Antibody Fv designs against a bacterial dinitrogenase iron-molybdenum cofactor biosynthesis domain-containing protein

Target sequence: MKIVIISKAEYVAPRFDLATEVTIYSVISGRTKGEPRTVLLPGPSGDDLCGLILKEDANMIVCGGIEEEHYQYLVWKKIKVVDRVIGKTADVLSLALAGNLQAGAIVRGEVDGGSEK

Starting Fv, with heavy (HC) and light (LC) chains each numbered sequentially: VH: EVQLVESGGDLVKPGGSLKLSCAASGFTVSKYRMSWVRQTPDKRLEWVATIYPRVPDIYYPDTVKGRFTISRDNAKNTLYLQMSSLKSEDTAMYYCTRADINFGPRPTQYDYWGQGTSVTVSS VL: NIMMTQSPSSLAVSAGEKVTMNCKSSQSLFVSYLGKNRLAWYQQKPGQSPKLLIYWASNRASGVPDRFTGSGSGTDFTLTISSVQTEDLAVYYCHQWSSSSQETFGGGTKLEIK

All structures and outcomes here were computed by structure prediction, and none was measured at the bench.

Mutant 1 combined HC R54N + LC V31R + LC Y33I. HC Arg54, in CDR-H2, lay against target Tyr71 and formed salt bridges with Glu68 and Asp83. In CDR-L1, LC Val31 touched target Asp47, while LC Tyr33 covered Asp47, Cys50, Gly51, Leu54 and Tyr73. Predicted affinity fell steeply from that of the starting Fv, which remained the working design. No reliable pose emerged. Losing both the salt bridges and a broad aromatic contact may have been too much.

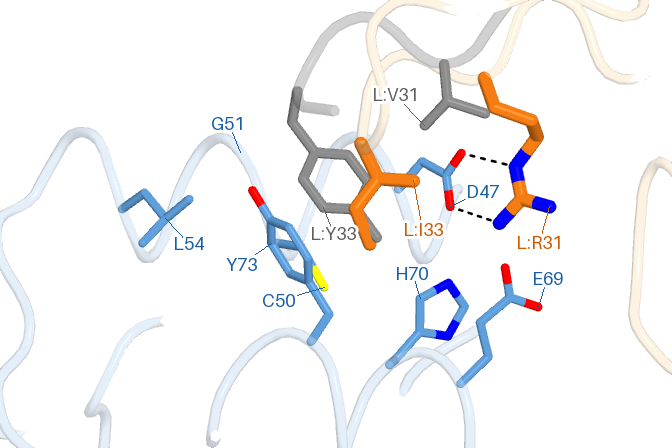
LC Y33I and V31R, with old side chains gray, new ones orange and target residues, including Asp47, Cys50 and Tyr73, blue. Only one of the repeated predictions is pictured each time, with dashes for its possible hydrogen bonds; the description keeps to bonds found in a majority of the models.

Mutant 2 carried HC V55T + HC I101Y + LC Y33T. HC Val55 grazed target Arg84, HC Ile101 in CDR-H3 rested on Gln72, and LC Tyr33 covered the patch around Cys50. Again predicted affinity dropped sharply. The complex could not be modelled with confidence, and although loss of the tyrosine was common to both mutants, neither isolated it.

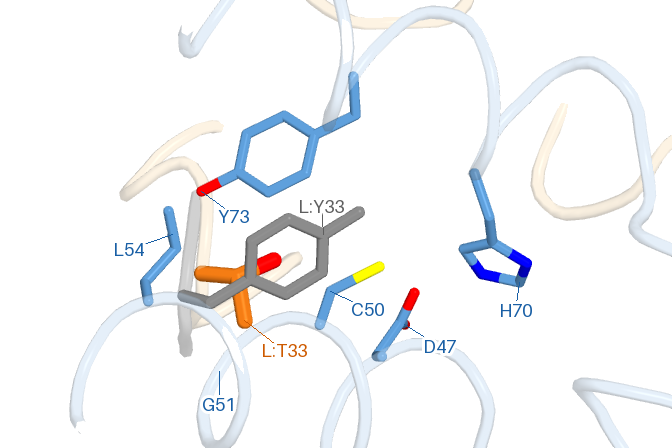
LC Y33T beside target Asp47, Cys50 and Tyr73.

Mutant 3 was HC T108F, at a CDR-H3 threonine with no steady target contact. Predicted affinity rose, and this became the working design. The phenylalanine packed against target Glu69, which also gained a hydrogen bond from LC Trp97. The larger ring probably reached a helix surface that threonine could not.

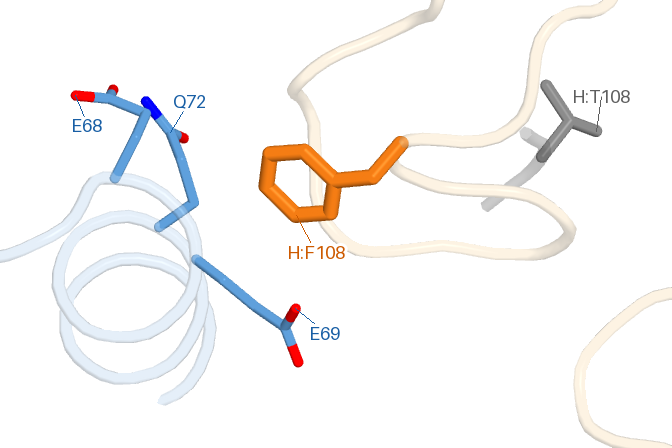
HC T108F near target Glu68, Glu69 and Gln72, with the old binder laid onto the new pose.

Mutant 4 introduced HC P107R, replacing a CDR-H3 proline that stood clear of the target. The result was a large fall in predicted affinity. Arginine made no lasting contact either, so the contacts offered no explanation. Proline restricts the backbone and may have held the loop in shape.

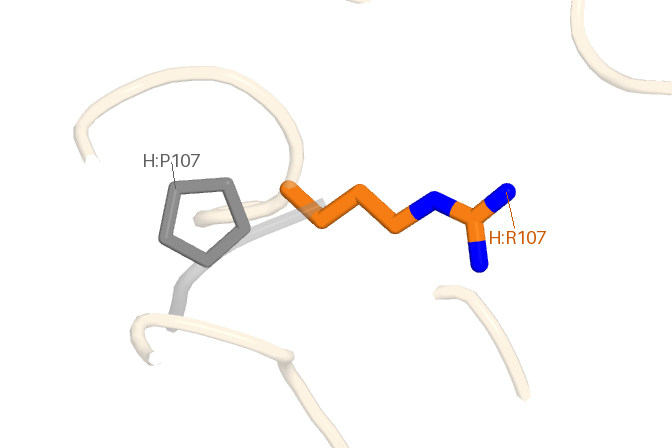
HC P107R, with no target residue close enough to draw.

Mutant 5 tested HC P53S in CDR-H2, where the proline had no regular target contact. Predicted affinity was essentially unchanged, and the mutation was not kept. The serine only brushed target Glu68. HC Asp57 no longer sat near that like charge, but with no evident benefit.

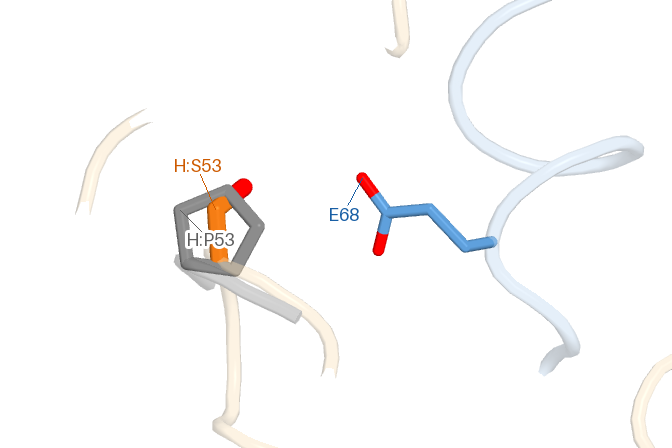
HC P53S next to target Glu68.

Mutant 6 joined HC P53S + HC P105T + LC V31A. Neither proline steadily touched the target, whereas LC Val31 packed on Asp47. Predicted affinity rose, and all three mutations entered the working design. The new HC residues stayed off the target, and LC Ala31 just reached Asp47. LC Ser32 gained a hydrogen bond to target Asp48, while LC Tyr33 traded Gly51 for His70 and hydrogen-bonded to Glu69, which lost its bond to LC Trp97. CDR-L1 may have settled into a better fit, though no single mutation could be credited.

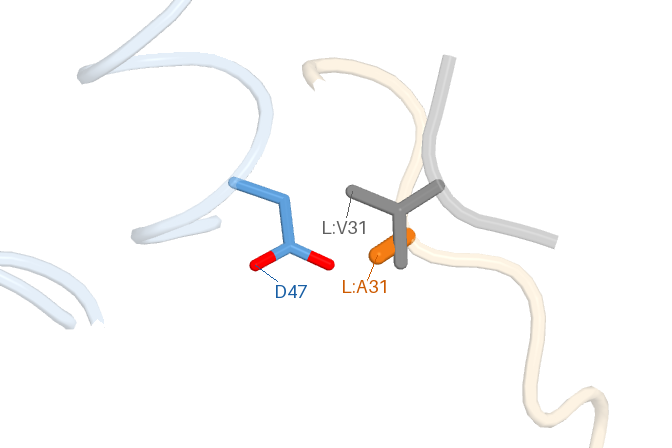
LC V31A beside target Asp47.

Mutant 7 comprised HC F108T + LC S32R + LC W97M. HC Phe108 packed on target Glu69, LC Ser32 hydrogen-bonded to Asp48, and LC Trp97 in CDR-L3 lightly touched Glu69. Predicted affinity fell far below that of the working design, and no dependable pose was found. Undoing the gain of mutant 3 probably contributed, alongside removal of the serine hydroxyl.

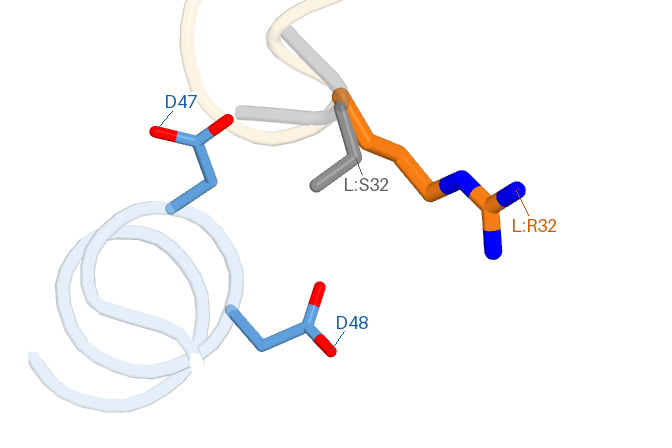
LC S32R near target Asp47 and Asp48, with the mutant laid onto the earlier design's pose.

Mutant 8 made the changes HC Y52W + HC I101L + LC Y33P. HC Tyr52 rested on target Glu68 and HC Ile101 on Gln72. LC Tyr33 contacted Asp47, Cys50, His70 and Tyr73 and hydrogen-bonded to Glu69. Predicted affinity fell. HC Trp52 kept the Glu68 contact, but HC Leu101 only skimmed Glu68 and Gln72. LC Pro33 touched Asp47 and made a backbone hydrogen bond to Tyr73, and LC Ser32 let go of Asp48. New contacts from HC Phe108 to Gln72 and LC Trp97 to Glu69 apparently did not make up the loss.

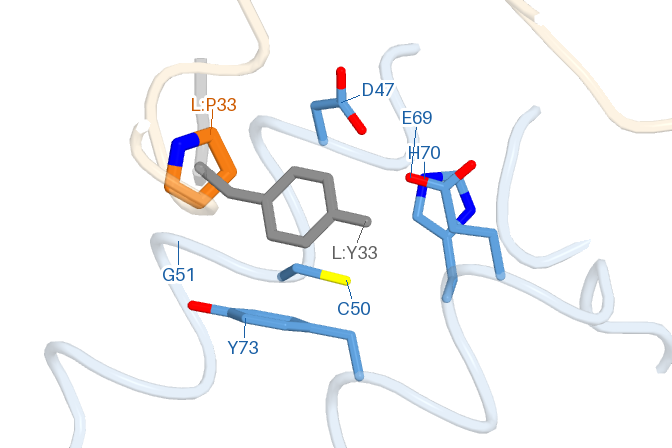
LC Y33P with target Asp47, Glu69 and Tyr73.

Mutant 9 carried HC N102H + LC A31L + LC Y33V. HC Asn102 had marginal contact with target Trp76, as did LC Ala31 with Asp47, while LC Tyr33 spanned the Cys50 and Glu69 helices. A steep drop in predicted affinity followed, leaving no trustworthy pose. Valine offers neither the reach nor the hydroxyl of tyrosine, although the other mutations may have shared the blame.

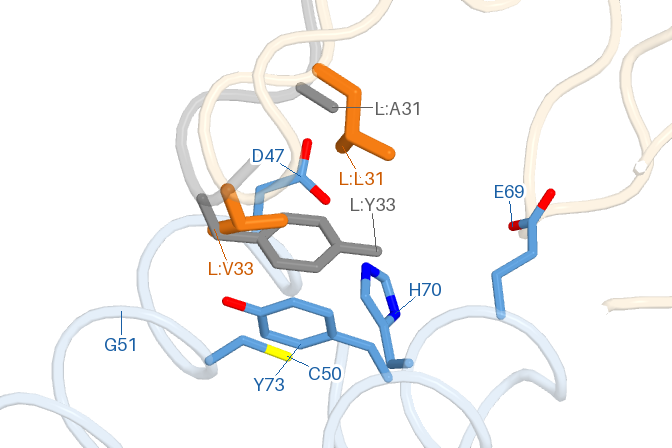
LC Y33V and A31L near target Asp47, Cys50 and Tyr73.

Mutant 10 combined HC G104Y + LC S32D + LC L34I. HC Gly104 grazed target Trp76, LC Ser32 bonded to Asp48, and LC Leu34 lay on Tyr73. Predicted affinity went down. HC Tyr104 still only grazed Trp76 and LC Ile34 kept Tyr73, but LC Asp32 put a negative charge beside Asp48. Exchanging a hydrogen bond for repulsion was the likeliest cost.

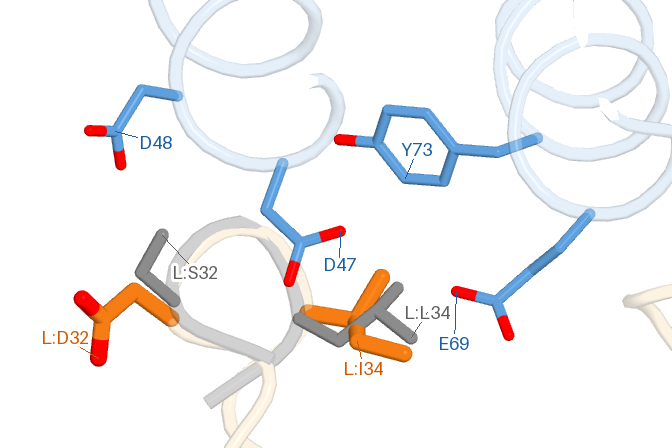
LC L34I and S32D, with target Asp48 and Tyr73 among the residues drawn.

Mutant 11 was LC Y33L alone, at the tyrosine that packed between the target helices and bonded to Glu69. Predicted affinity fell heavily. Leucine retained Asp47, Cys50 and Tyr73 but lost His70 and the Glu69 bond. The bond from LC Ser32 to Asp48 also disappeared, though HC Ser53 gained one to Glu68. This isolated change suggested that hydrophobic bulk could not substitute for the ring and its hydroxyl.

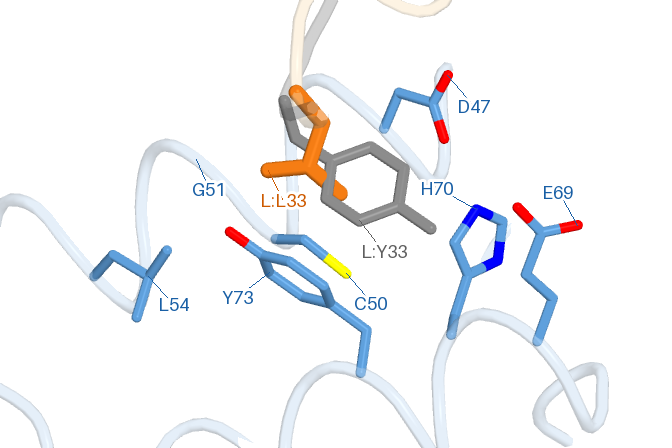
LC Y33L among target Asp47, Cys50, Glu69, His70 and Tyr73.

Mutant 12 altered CDR-H2 with HC Y52D + HC P56I + HC D57N. HC Tyr52 packed on target Glu68, HC Pro56 had no stable contact, and HC Asp57 sat near the like charge of Glu68. Predicted affinity rose, making this the working design. HC Ile56 packed on target Arg84, and HC Asn57 hydrogen-bonded to the Ile66 backbone. Glu68 lost its salt bridge with HC Arg54 but gained one with HC Arg33, plus backbone and side-chain hydrogen bonds from HC Ser53. Together these seemed to outweigh placing the acidic HC Asp52 against Glu68.

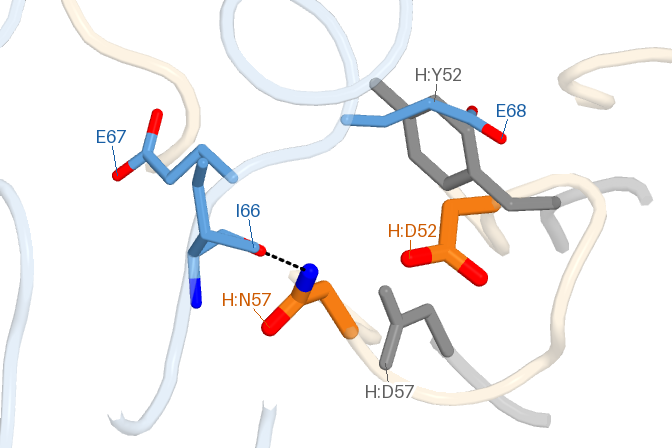
HC D57N and Y52D beside target Ile66, Glu67 and Glu68.

Mutant 13 brought together HC R33K + HC I56L + HC G104P. HC Arg33, in CDR-H1, paired with target Glu68, HC Ile56 lay on Arg84, and HC Gly104 skimmed Trp76. There was a fall in predicted affinity. HC Leu56 kept Arg84, HC Pro104 packed on Trp76 and LC Trp97 bonded to Glu69, but HC Lys33 made no steady contact. The shorter lysine may have been unable to reproduce the arginine's salt bridge.

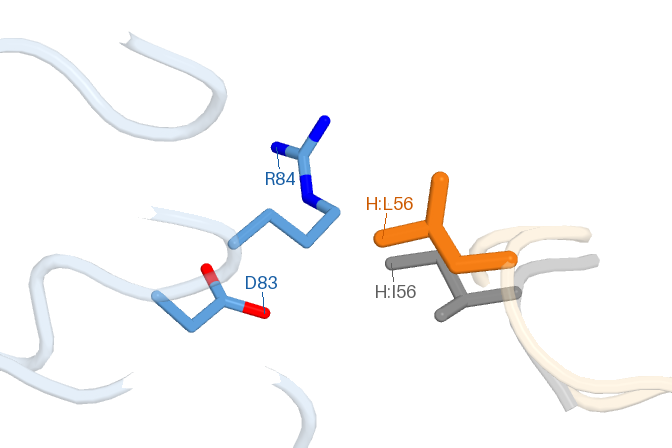
HC I56L near target Asp83 and Arg84.

Mutant 14 consisted of HC D100G + LC S32R + LC Y33F. HC Asp100 in CDR-H3 had no consistent target contact, while LC Ser32 and LC Tyr33 bonded to Asp48 and Glu69 respectively. Predicted affinity declined sharply. HC Gly100 and LC Arg32 both stayed off the target, despite the acids near the arginine. LC Phe33 kept Asp47, Cys50 and Tyr73 but lost His70 and Glu69. HC Arg33 also parted from Glu68, and HC Phe108 from Gln72. The missing hydroxyls probably mattered, and glycine may have loosened CDR-H3.

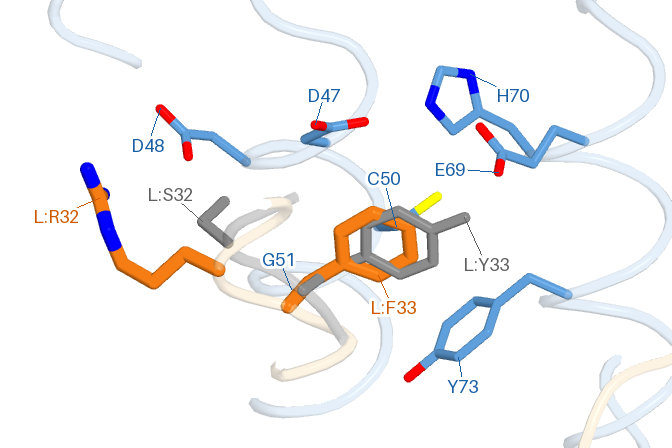
LC Y33F and S32R facing target Asp47, Asp48, Glu69 and Tyr73.

Mutant 15 was LC R38G, at a CDR-L1 arginine forming salt bridges with target Asp47 and Glu69. Predicted affinity fell by a wide margin. Glycine reached neither acid, and the hydrogen bonds from LC Ser32 and LC Tyr33 vanished too, although LC Ser100 gained one to Glu69. The arginine likely both offset the acidic patch and positioned the rest of the loop.

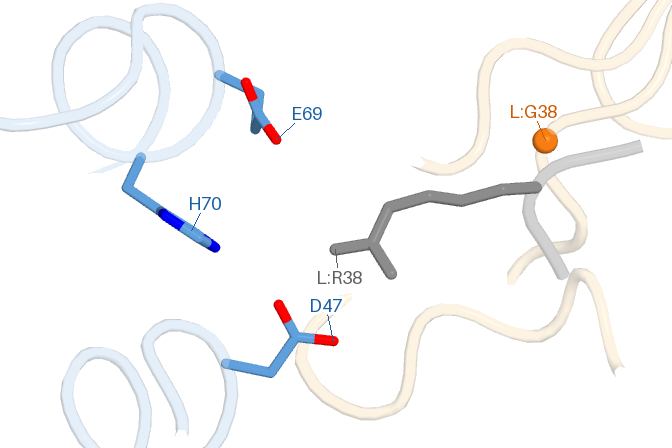
LC R38G near target Asp47, Glu69 and His70.

Mutant 16 carried HC D52Y + HC R54Y + LC Y33V. HC Asp52 lay against target Glu68, HC Arg54 packed on Tyr71 and paired with Asp83, and LC Tyr33 bridged the helices. The fall in predicted affinity was large. HC Tyr52 touched Glu67 and Glu68, bonding to the latter's backbone, and HC Tyr54 kept Tyr71 but reduced the salt bridge to a hydrogen bond. HC Val55 displaced HC Ile56 on Arg84, and HC Asn57 left Ile66. LC Val33 lost His70 and Glu69, and LC Ser32 lost Asp48. Weakening both loops at once could account for the result.

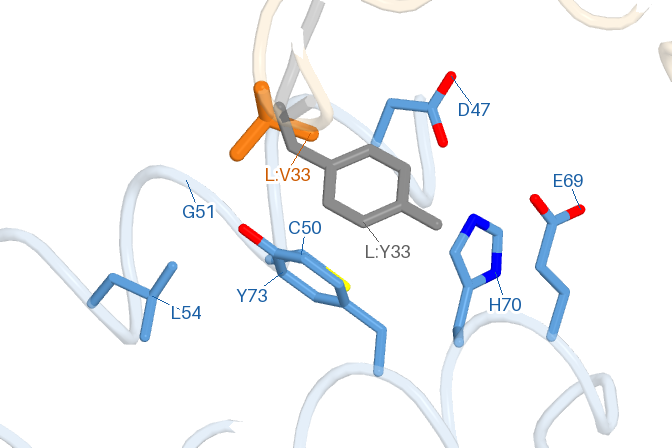
LC Y33V with target Asp47, Cys50 and Tyr73.

Mutant 17 combined HC Y59I + HC F108I + LC S100Y. HC Tyr59 brushed target Glu67, HC Phe108 by now covered Glu68, Glu69 and Gln72, and LC Ser100 in CDR-L3 bonded to Glu67. Predicted affinity held about level, so the working design stood. Neither isoleucine kept a steady contact, and HC Arg33 lost Glu68. However, LC Tyr100 packed on target Arg15, Ile66 and Glu67, and LC Ser99 on Glu67, so gains may have offset losses.

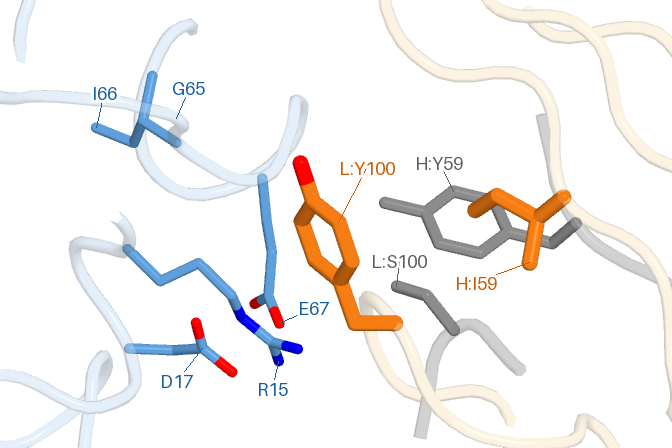
LC S100Y and HC Y59I near target Arg15, Ile66 and Glu67.

Mutant 12 was the best design overall, with a confidently modelled interface and predicted affinity far above the start. It held HC Y52D + P53S + P56I + D57N + P105T + T108F and LC V31A.

Final sequence: VH: EVQLVESGGDLVKPGGSLKLSCAASGFTVSKYRMSWVRQTPDKRLEWVATIDSRVINIYYPDTVKGRFTISRDNAKNTLYLQMSSLKSEDTAMYYCTRADINFGTRPFQYDYWGQGTSVTVSS VL: NIMMTQSPSSLAVSAGEKVTMNCKSSQSLFASYLGKNRLAWYQQKPGQSPKLLIYWASNRASGVPDRFTGSGSGTDFTLTISSVQTEDLAVYYCHQWSSSSQETFGGGTKLEIK

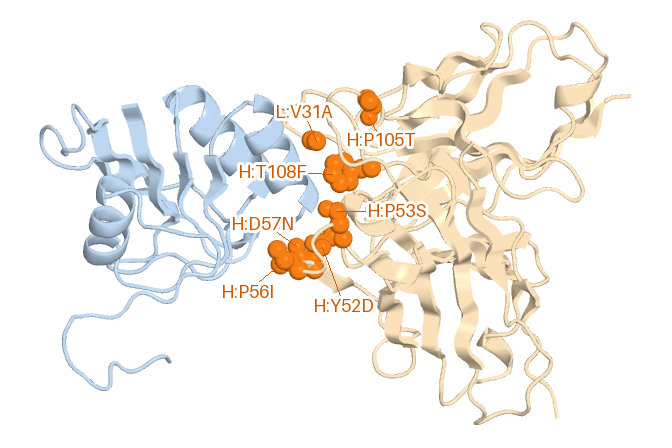
The final complex, with the target pale blue, the binder pale orange and side chains that differ from the start as orange spheres.

The predictions favored meeting this largely acidic helical surface with well-placed arginines and hydrogen-bond donors. LC Arg38 paired with target Asp47 and Glu69, HC Arg33 with Glu68, and HC Arg54 with Asp83. Small polar residues suited LC 32 (to Asp48), HC 53 (to Glu68) and HC 57 (to the Ile66 backbone), though these bonds arose in combined mutants.

Packing favored tyrosine at LC 33, where every mutant with a replacement fell in predicted affinity, and phenylalanine at HC 108, whose loss was tolerated only alongside other changes, including LC S100Y. HC Phe103, never varied, covered target Glu69, Gln72, Tyr73 and Trp76. Aliphatic side chains at HC 56, HC 101 and LC 34 lay on Arg84, Gln72 and Tyr73 respectively.

The predictions argued most clearly against replacing LC Tyr33, stripping LC Arg38 or turning HC Pro107 into arginine, and more tentatively against lysine at HC 33 or either charge at LC 32. Positive charge appeared useful only where it could reach an acid.